The target was the response regulatory domain of Klebsiella pneumoniae MrkE: KVIIVEDEFLAQQELSWLINTHSQMEIVGSFDDGLDVLKFLQHNKVDAIFLDINIPSLDGVLLAQNISQFAHKPFIVFITAWKEHAVEAFELEAFDYILKPYQESRIINMLQKLT

The starting design was a 94-residue minibinder: SDLDVDLDFDDEGLSEEELKRRYEELFLELGERVLRRLGNSPELQEVLKLYNFNKRQIRRIVEGKDPLVKTKADARKYMKQYIIIFQVIVKGVQ

Modelled complex:
């Protein structure tokens, strides 16, 4: 079970298609706002989160830092145009950090390692 | 509600250091009220873990040890967000 956190509709659709086409993971939610993600995770366990750092309301790194404190800690994959947060992603032990624009092969390789 | 704090107080005339202290005070007040309200509830341990984590991150900003916080505006942004995240999580527990 996975969720996508991305505020651009076409980017969200593209990532959803790649996940559905190249993995057996179930997308159980797609969110364009970090606060809605926190509310969803209060009552739902997920195995992975695909997260853009630049989202409304909350910095994606601060969101990921708090999610990493949960008893059931999901894998966190950053997919973002912002490269200056790579150190913070490394420190919270993110599964992957993928820069936009990305090639489909980069996502496919990440999905293979995640499964 | 007792989970609301004034995150948009007038900070004109405050130094960056004074602004950081004011936000830290707001977070500690919120935390005290939350933990008192939870008492011995089953959610206490998870909320306490999140409280202590966010307290430490706020302390890093106050001490000037967070590399993302370089200006008064950065301090305002990140302090508010740490407090908001904690508020949302705690409200979801209630």

The site was a largely helical surface of the target, where Leu35, Leu38, Leu58, Leu62 and Phe70 lay among polar residues that included Lys39, Gln42, His43, Asp59, Gln65, Asn66 and Gln69. Binder helix 2 met the target between Gln65 and Phe70, while helix 3 covered Leu38, Leu58 and Leu62 and reached Asp59.

All structures and binding changes described here were computed, not measured. Each candidate was made from the best design so far, called the template, and compared with it.

## Candidate 1: Q81R

The model suggested that Q81R left affinity for the target far lower than before. In the template, Gln81 of helix 3 lay against target Leu58 and hydrogen-bonded to the backbone of Asp59. With arginine, the binder could not be placed reliably, so there were no new contacts to interpret. The longer, charged side chain may have been unable to reproduce the fit of glutamine. The template was kept.

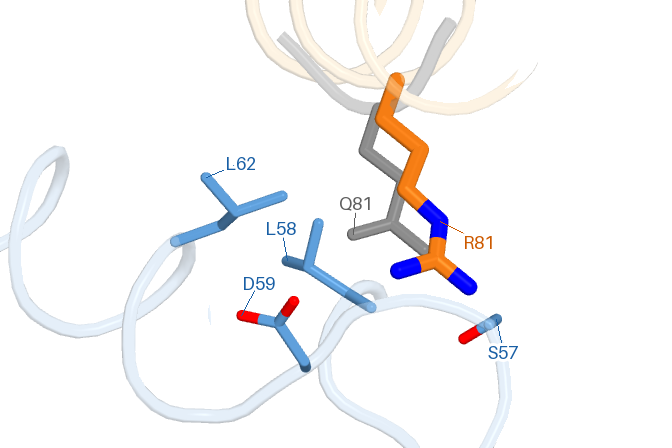
Q81R is shown near target Leu58, Asp59 and Leu62, with the old side chain in gray, the new one in orange and target residues in blue. These views use one predicted model apiece and draw its polar contacts as dashes; some don't hold up in repeat predictions, and the text doesn't count them.

## Candidate 2: V88S+I89F

With V88S+I89F applied, predicted binding was reduced. Both helix 3 residues had touched target Leu38, and Ile89 also met Phe70. Ser88 instead hydrogen-bonded to the backbone of target Leu35, while Phe89 lay against Gln42 and Phe70 and bonded to Gln42 through its backbone. Farther away, binder Lys49 lost its hydrogen bond to target Gln69, and binder Tyr78 its contact with Asp59. The new polar contacts may not have repaid the lost packing, but the effects of the two substitutions could not be separated. Neither was retained.

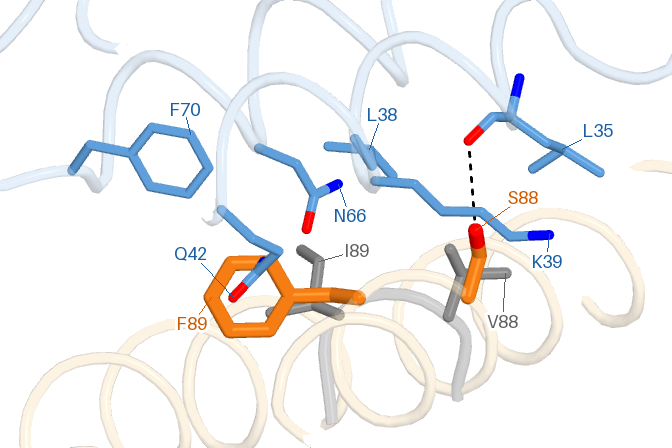
V88S+I89F is shown with target Leu35, Leu38, Gln42 and Phe70.

## Candidate 3: L50F

Computed affinity following L50F turned out higher. Leu50, in helix 2, had contacted target Gln69 and Phe70; phenylalanine kept these partners and also reached Asn66. The broad aromatic ring plausibly covered this patch more fully. In helix 3, Val88 and Ile89 left target Leu38, while the backbones of Ile89 and Gly92 gained hydrogen bonds to target Gln42 and His43, respectively. This candidate became the template.

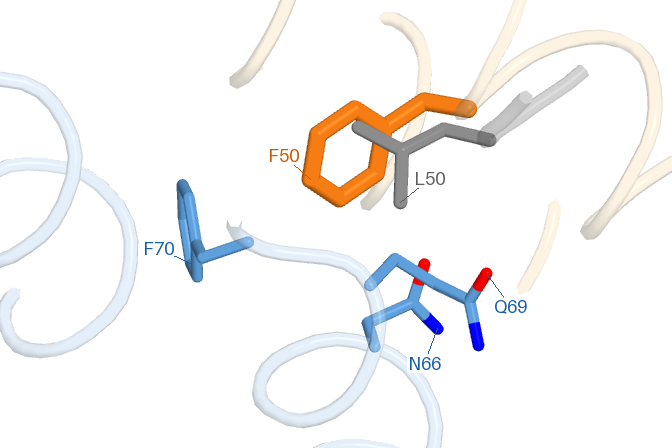
L50F is shown with target Asn66, Gln69 and Phe70.

## Candidate 4: G92S

The substitution G92S was predicted to be strongly destabilizing for binding. Gly92, near the end of helix 3, had made a backbone hydrogen bond to target His43. Serine lost that bond and rested against target Gln42, while binder Ile89 lost both its packing and its hydrogen bond with Gln42. Even a small side chain thus appeared to disturb the seating of the helix end, despite new contacts from binder Val88 to target Leu35 and Leu38. Glycine was retained.

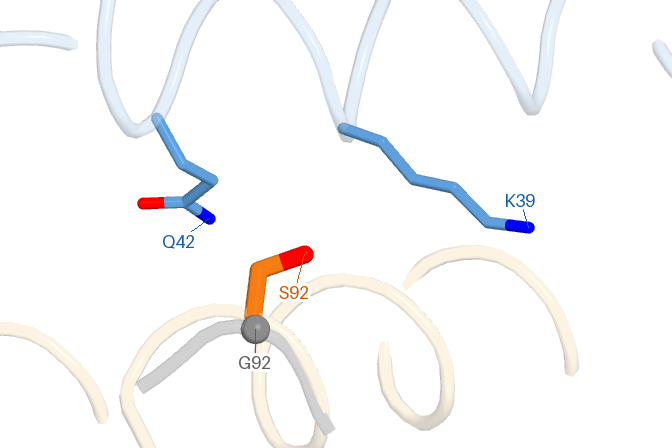
G92S is shown with target Lys39 and Gln42.

## Candidate 5: I84L

According to the model, I84L left affinity about where it was. Ile84 of helix 3 had touched target Leu35, whereas leucine found no lasting partner. Binder Val88 picked up Leu35 and binder Ile89 met target Phe70, although the bond from Gly92 to target His43 disappeared. These gains and losses may have roughly cancelled, and the template stood.

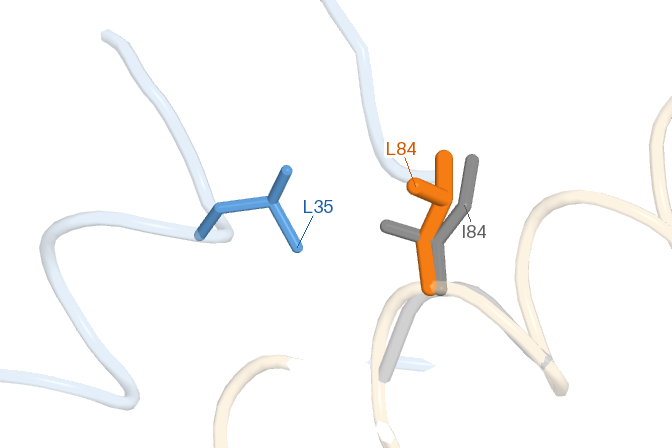
I84L is shown with target Leu35.

## Candidate 6: K49H

With K49H in place, binding was expected to be maintained. Lys49 of helix 2 had lain along target Gln69 and hydrogen-bonded to its backbone. Histidine preserved the backbone bond and exchanged the packing for a hydrogen bond to the Gln69 side chain. The trade appeared about even, perhaps because polar groups give up bonds to water when they pair. The template was unchanged.

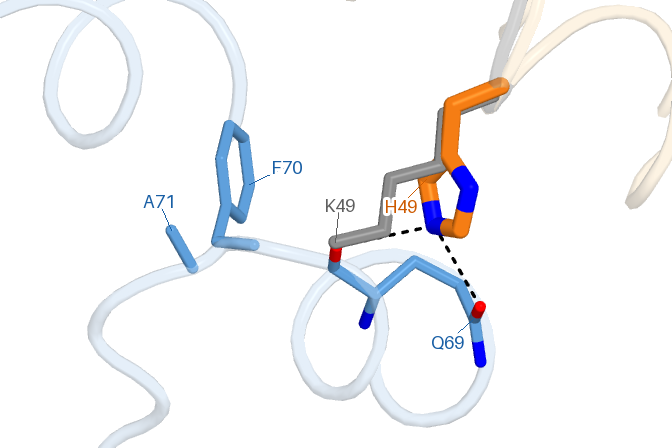
K49H is shown with target Gln69, Phe70 and Ala71.

## Candidate 7: G92Y

Modelled affinity after G92Y came out lower. Tyrosine kept the backbone hydrogen bond that glycine had made to target His43 and added packing against Lys39 and Gln42. However, binder Val88 no longer rested on Lys39, nor Ile89 on Gln42, and both shifted toward the target's leucines. The ring seemed to displace its helix 3 neighbours from surface they already covered. It was not carried forward.

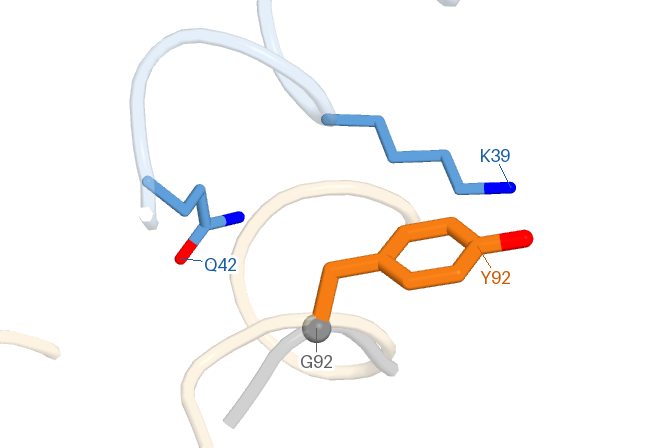
G92Y is shown with target Lys39 and Gln42.

## Candidate 8: N54Q

For N54Q, the prediction was a slight stabilization of binding. Asn54 of helix 2 had hydrogen-bonded to target Asn66, and glutamine did the same with a side chain one methylene longer. Contact with target Leu62 passed from binder Ile85 to Gln81. The extra reach may have eased the bond geometry, although the contacts offered no clear explanation. This candidate became the template, now carrying L50F+N54Q.

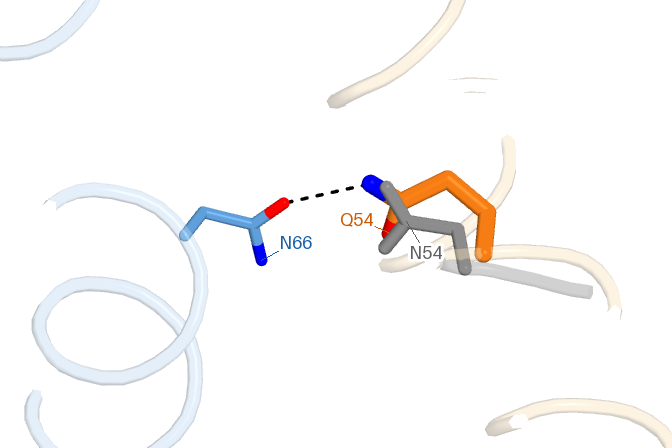
N54Q is shown with target Asn66.

## Candidate 9: K20A+I89F

The model indicated that K20A+I89F left affinity much lower than before. Position 20, in helix 1, had no persistent contact with the target as either residue. Phe89 kept the backbone hydrogen bond to target Gln42 but lost the packing that isoleucine had made there, and binder Lys49 and Phe50 both let go of target Gln69. A bulky ring at position 89 could have shifted helix 2, since Lys49 also lost its bond in candidate 2, but I89F was never tested alone. Both substitutions were discarded.

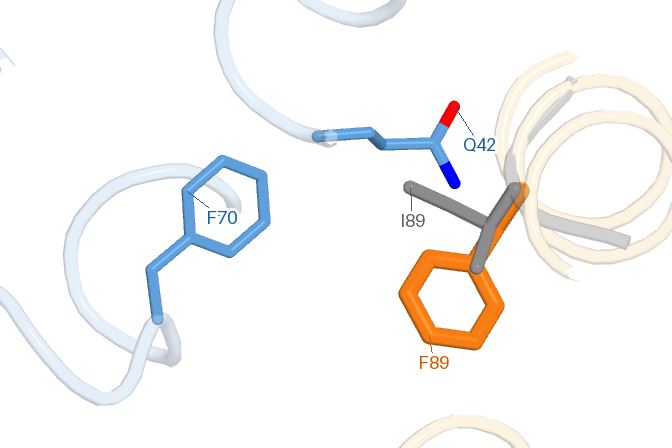
I89F is shown with target Gln42 and Phe70.

## Candidate 10: F53S+V88L

With F53S+V88L applied, predicted binding was sharply reduced. Phe53 of helix 2 had spanned target Gln65, Asn66 and Gln69, and Val88 of helix 3 had touched Lys39. No dependable arrangement of the new complex emerged. Replacing a broad ring with a small hydroxyl side chain was a plausible cause, although crowding by Leu88 could also have contributed. The template was kept.

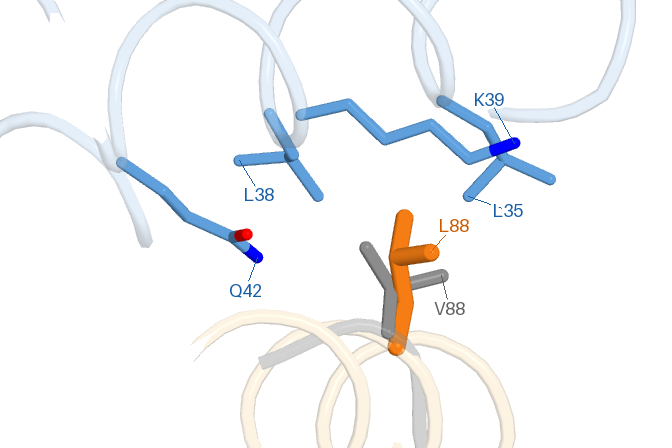
V88L is shown with target Leu35, Leu38, Lys39 and Gln42.

## Candidate 11: E16A

Computed affinity following E16A was essentially unchanged. Neither glutamate nor alanine at this helix 1 position engaged the target consistently, which probably explained why removing the charge mattered little. Binder Glu46 gained a hydrogen bond to target Gln42, and binder Val88 a contact with Leu35, without evident benefit. The substitution was not adopted.

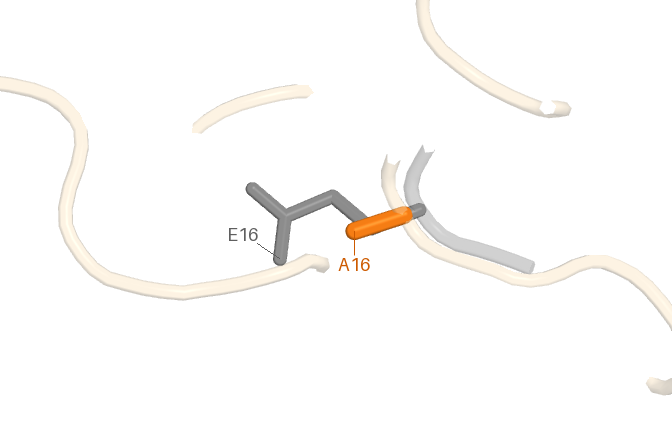
E16A is shown with no target residue near enough to be drawn.

## Candidate 12: K49D

The substitution K49D was predicted to be roughly neutral for binding. The shorter, negatively charged aspartate gave up lysine's packing against target Gln69 and the hydrogen bond to its backbone, and formed nothing stable in their place. Tolerance of both this loss and the charge reversal implied that Lys49 contributed little on balance. The template stayed as it was.

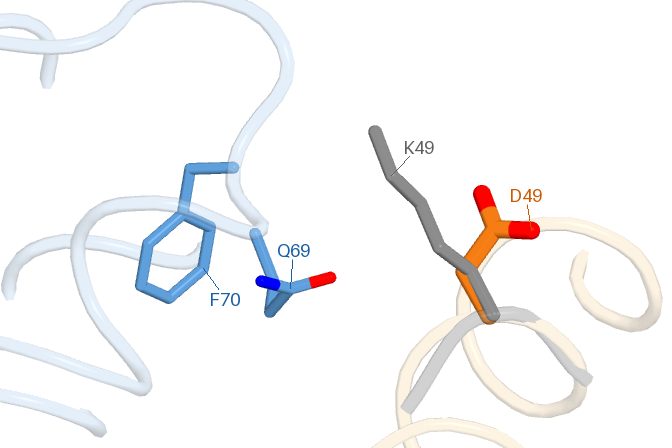
K49D is shown with target Gln69 and Phe70.

## Candidate 13: K77Y

The model suggested that K77Y left affinity lower than before. At this helix 3 position, lysine and tyrosine alike only grazed target Asp59. Yet binder Tyr78 lost its packing and hydrogen bond with Asp59, and binder Gln81 lost its bond to that residue's backbone. Lysine may have supported these neighbours through attraction to the carboxylate, or the new ring may have crowded them. Lys77 was retained.

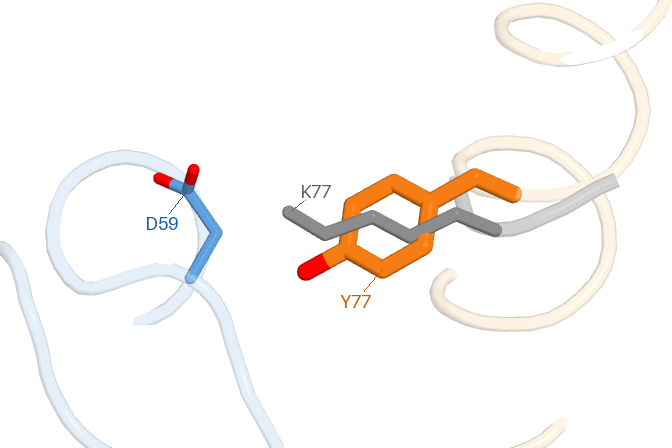
K77Y is shown with target Asp59.

## Candidate 14: G92R

With G92R introduced, binding was expected to be greatly reduced. Glycine had bonded through its backbone to target His43, whereas the arginine variant gave no trustworthy binding geometry. Small polar, aromatic and charged replacements had now all fared worse, and not in order of size. This suggested that the end of helix 3 relied on glycine's lack of a side chain or on its backbone freedom. The template was kept.

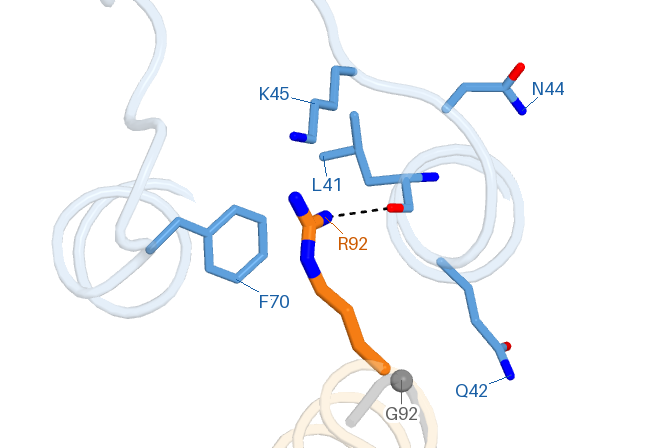
G92R is shown near target Gln42, Asn44, Lys45 and Phe70, with the old binder superimposed on the new pose.

## Candidate 15: L48K+K49H

Predicted affinity following L48K+K49H turned out slightly higher. Position 48 of helix 2 made no sustained target contact as leucine or lysine. His49 again kept the bond to the backbone of target Gln69 and replaced lysine's packing with a bond to the side chain. K49H alone had been neutral in the model, so Lys48 may have helped indirectly, perhaps by restoring the local positive charge. That earlier template lacked N54Q, however, and the source of the small gain remained uncertain. Both substitutions were carried forward.

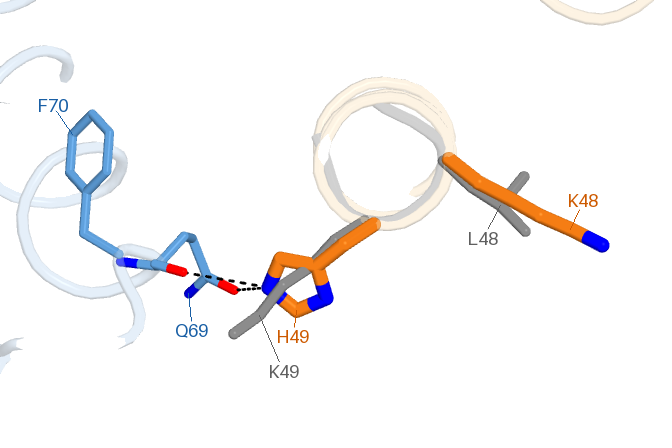
L48K+K49H is shown with target Gln69 and Phe70.

## The final design and the target's preferences

The best design was candidate 15, carrying L48K+K49H+L50F+N54Q: SDLDVDLDFDDEGLSEEELKRRYEELFLELGERVLRRLGNSPELQEVKHFYNFQKRQIRRIVEGKDPLVKTKADARKYMKQYIIIFQVIVKGVQ

Its predicted binding was far better than that of the starting design, and its interface was modelled with moderate confidence.

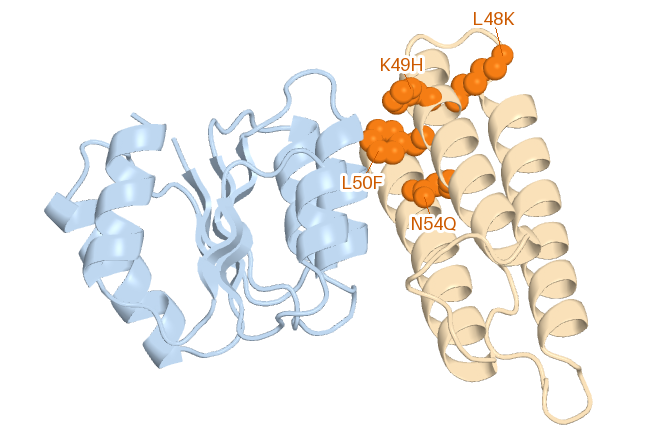
The final complex is shown with the target in pale blue, the binder in pale orange and the side chains that differ from the start as orange spheres.

On binder helix 2, the predictions favored aromatic cover of the target surface from Gln65 to Phe70. Phenylalanine at position 50 gave the clearest gain, and Phe53 appeared worth keeping, although it was replaced only as part of a pair. Position 54 suited an amide able to bond to target Asn66, with glutamine slightly ahead of asparagine. Position 49 accepted lysine, histidine or aspartate.

On helix 3, the predictions favored the original residues. Around target Asp59, these were a positive Lys77, which formed a salt bridge in the final model, and the hydrogen-bonding Tyr78 and Gln81. Binder Tyr82 and Ile85 covered target leucines but, like Tyr78, were never varied, while position 84 tolerated either isoleucine or leucine. Toward target Lys39, Gln42 and His43, the preferred arrangement was the branched aliphatic Val88 and Ile89 followed by Gly92. The model argued against tyrosine at 77, arginine at 81, every tested replacement of Gly92 and, less certainly, phenylalanine at 89. Added bulk was favored where it extended an existing contact, and was best avoided where it cost neighbouring residues theirs.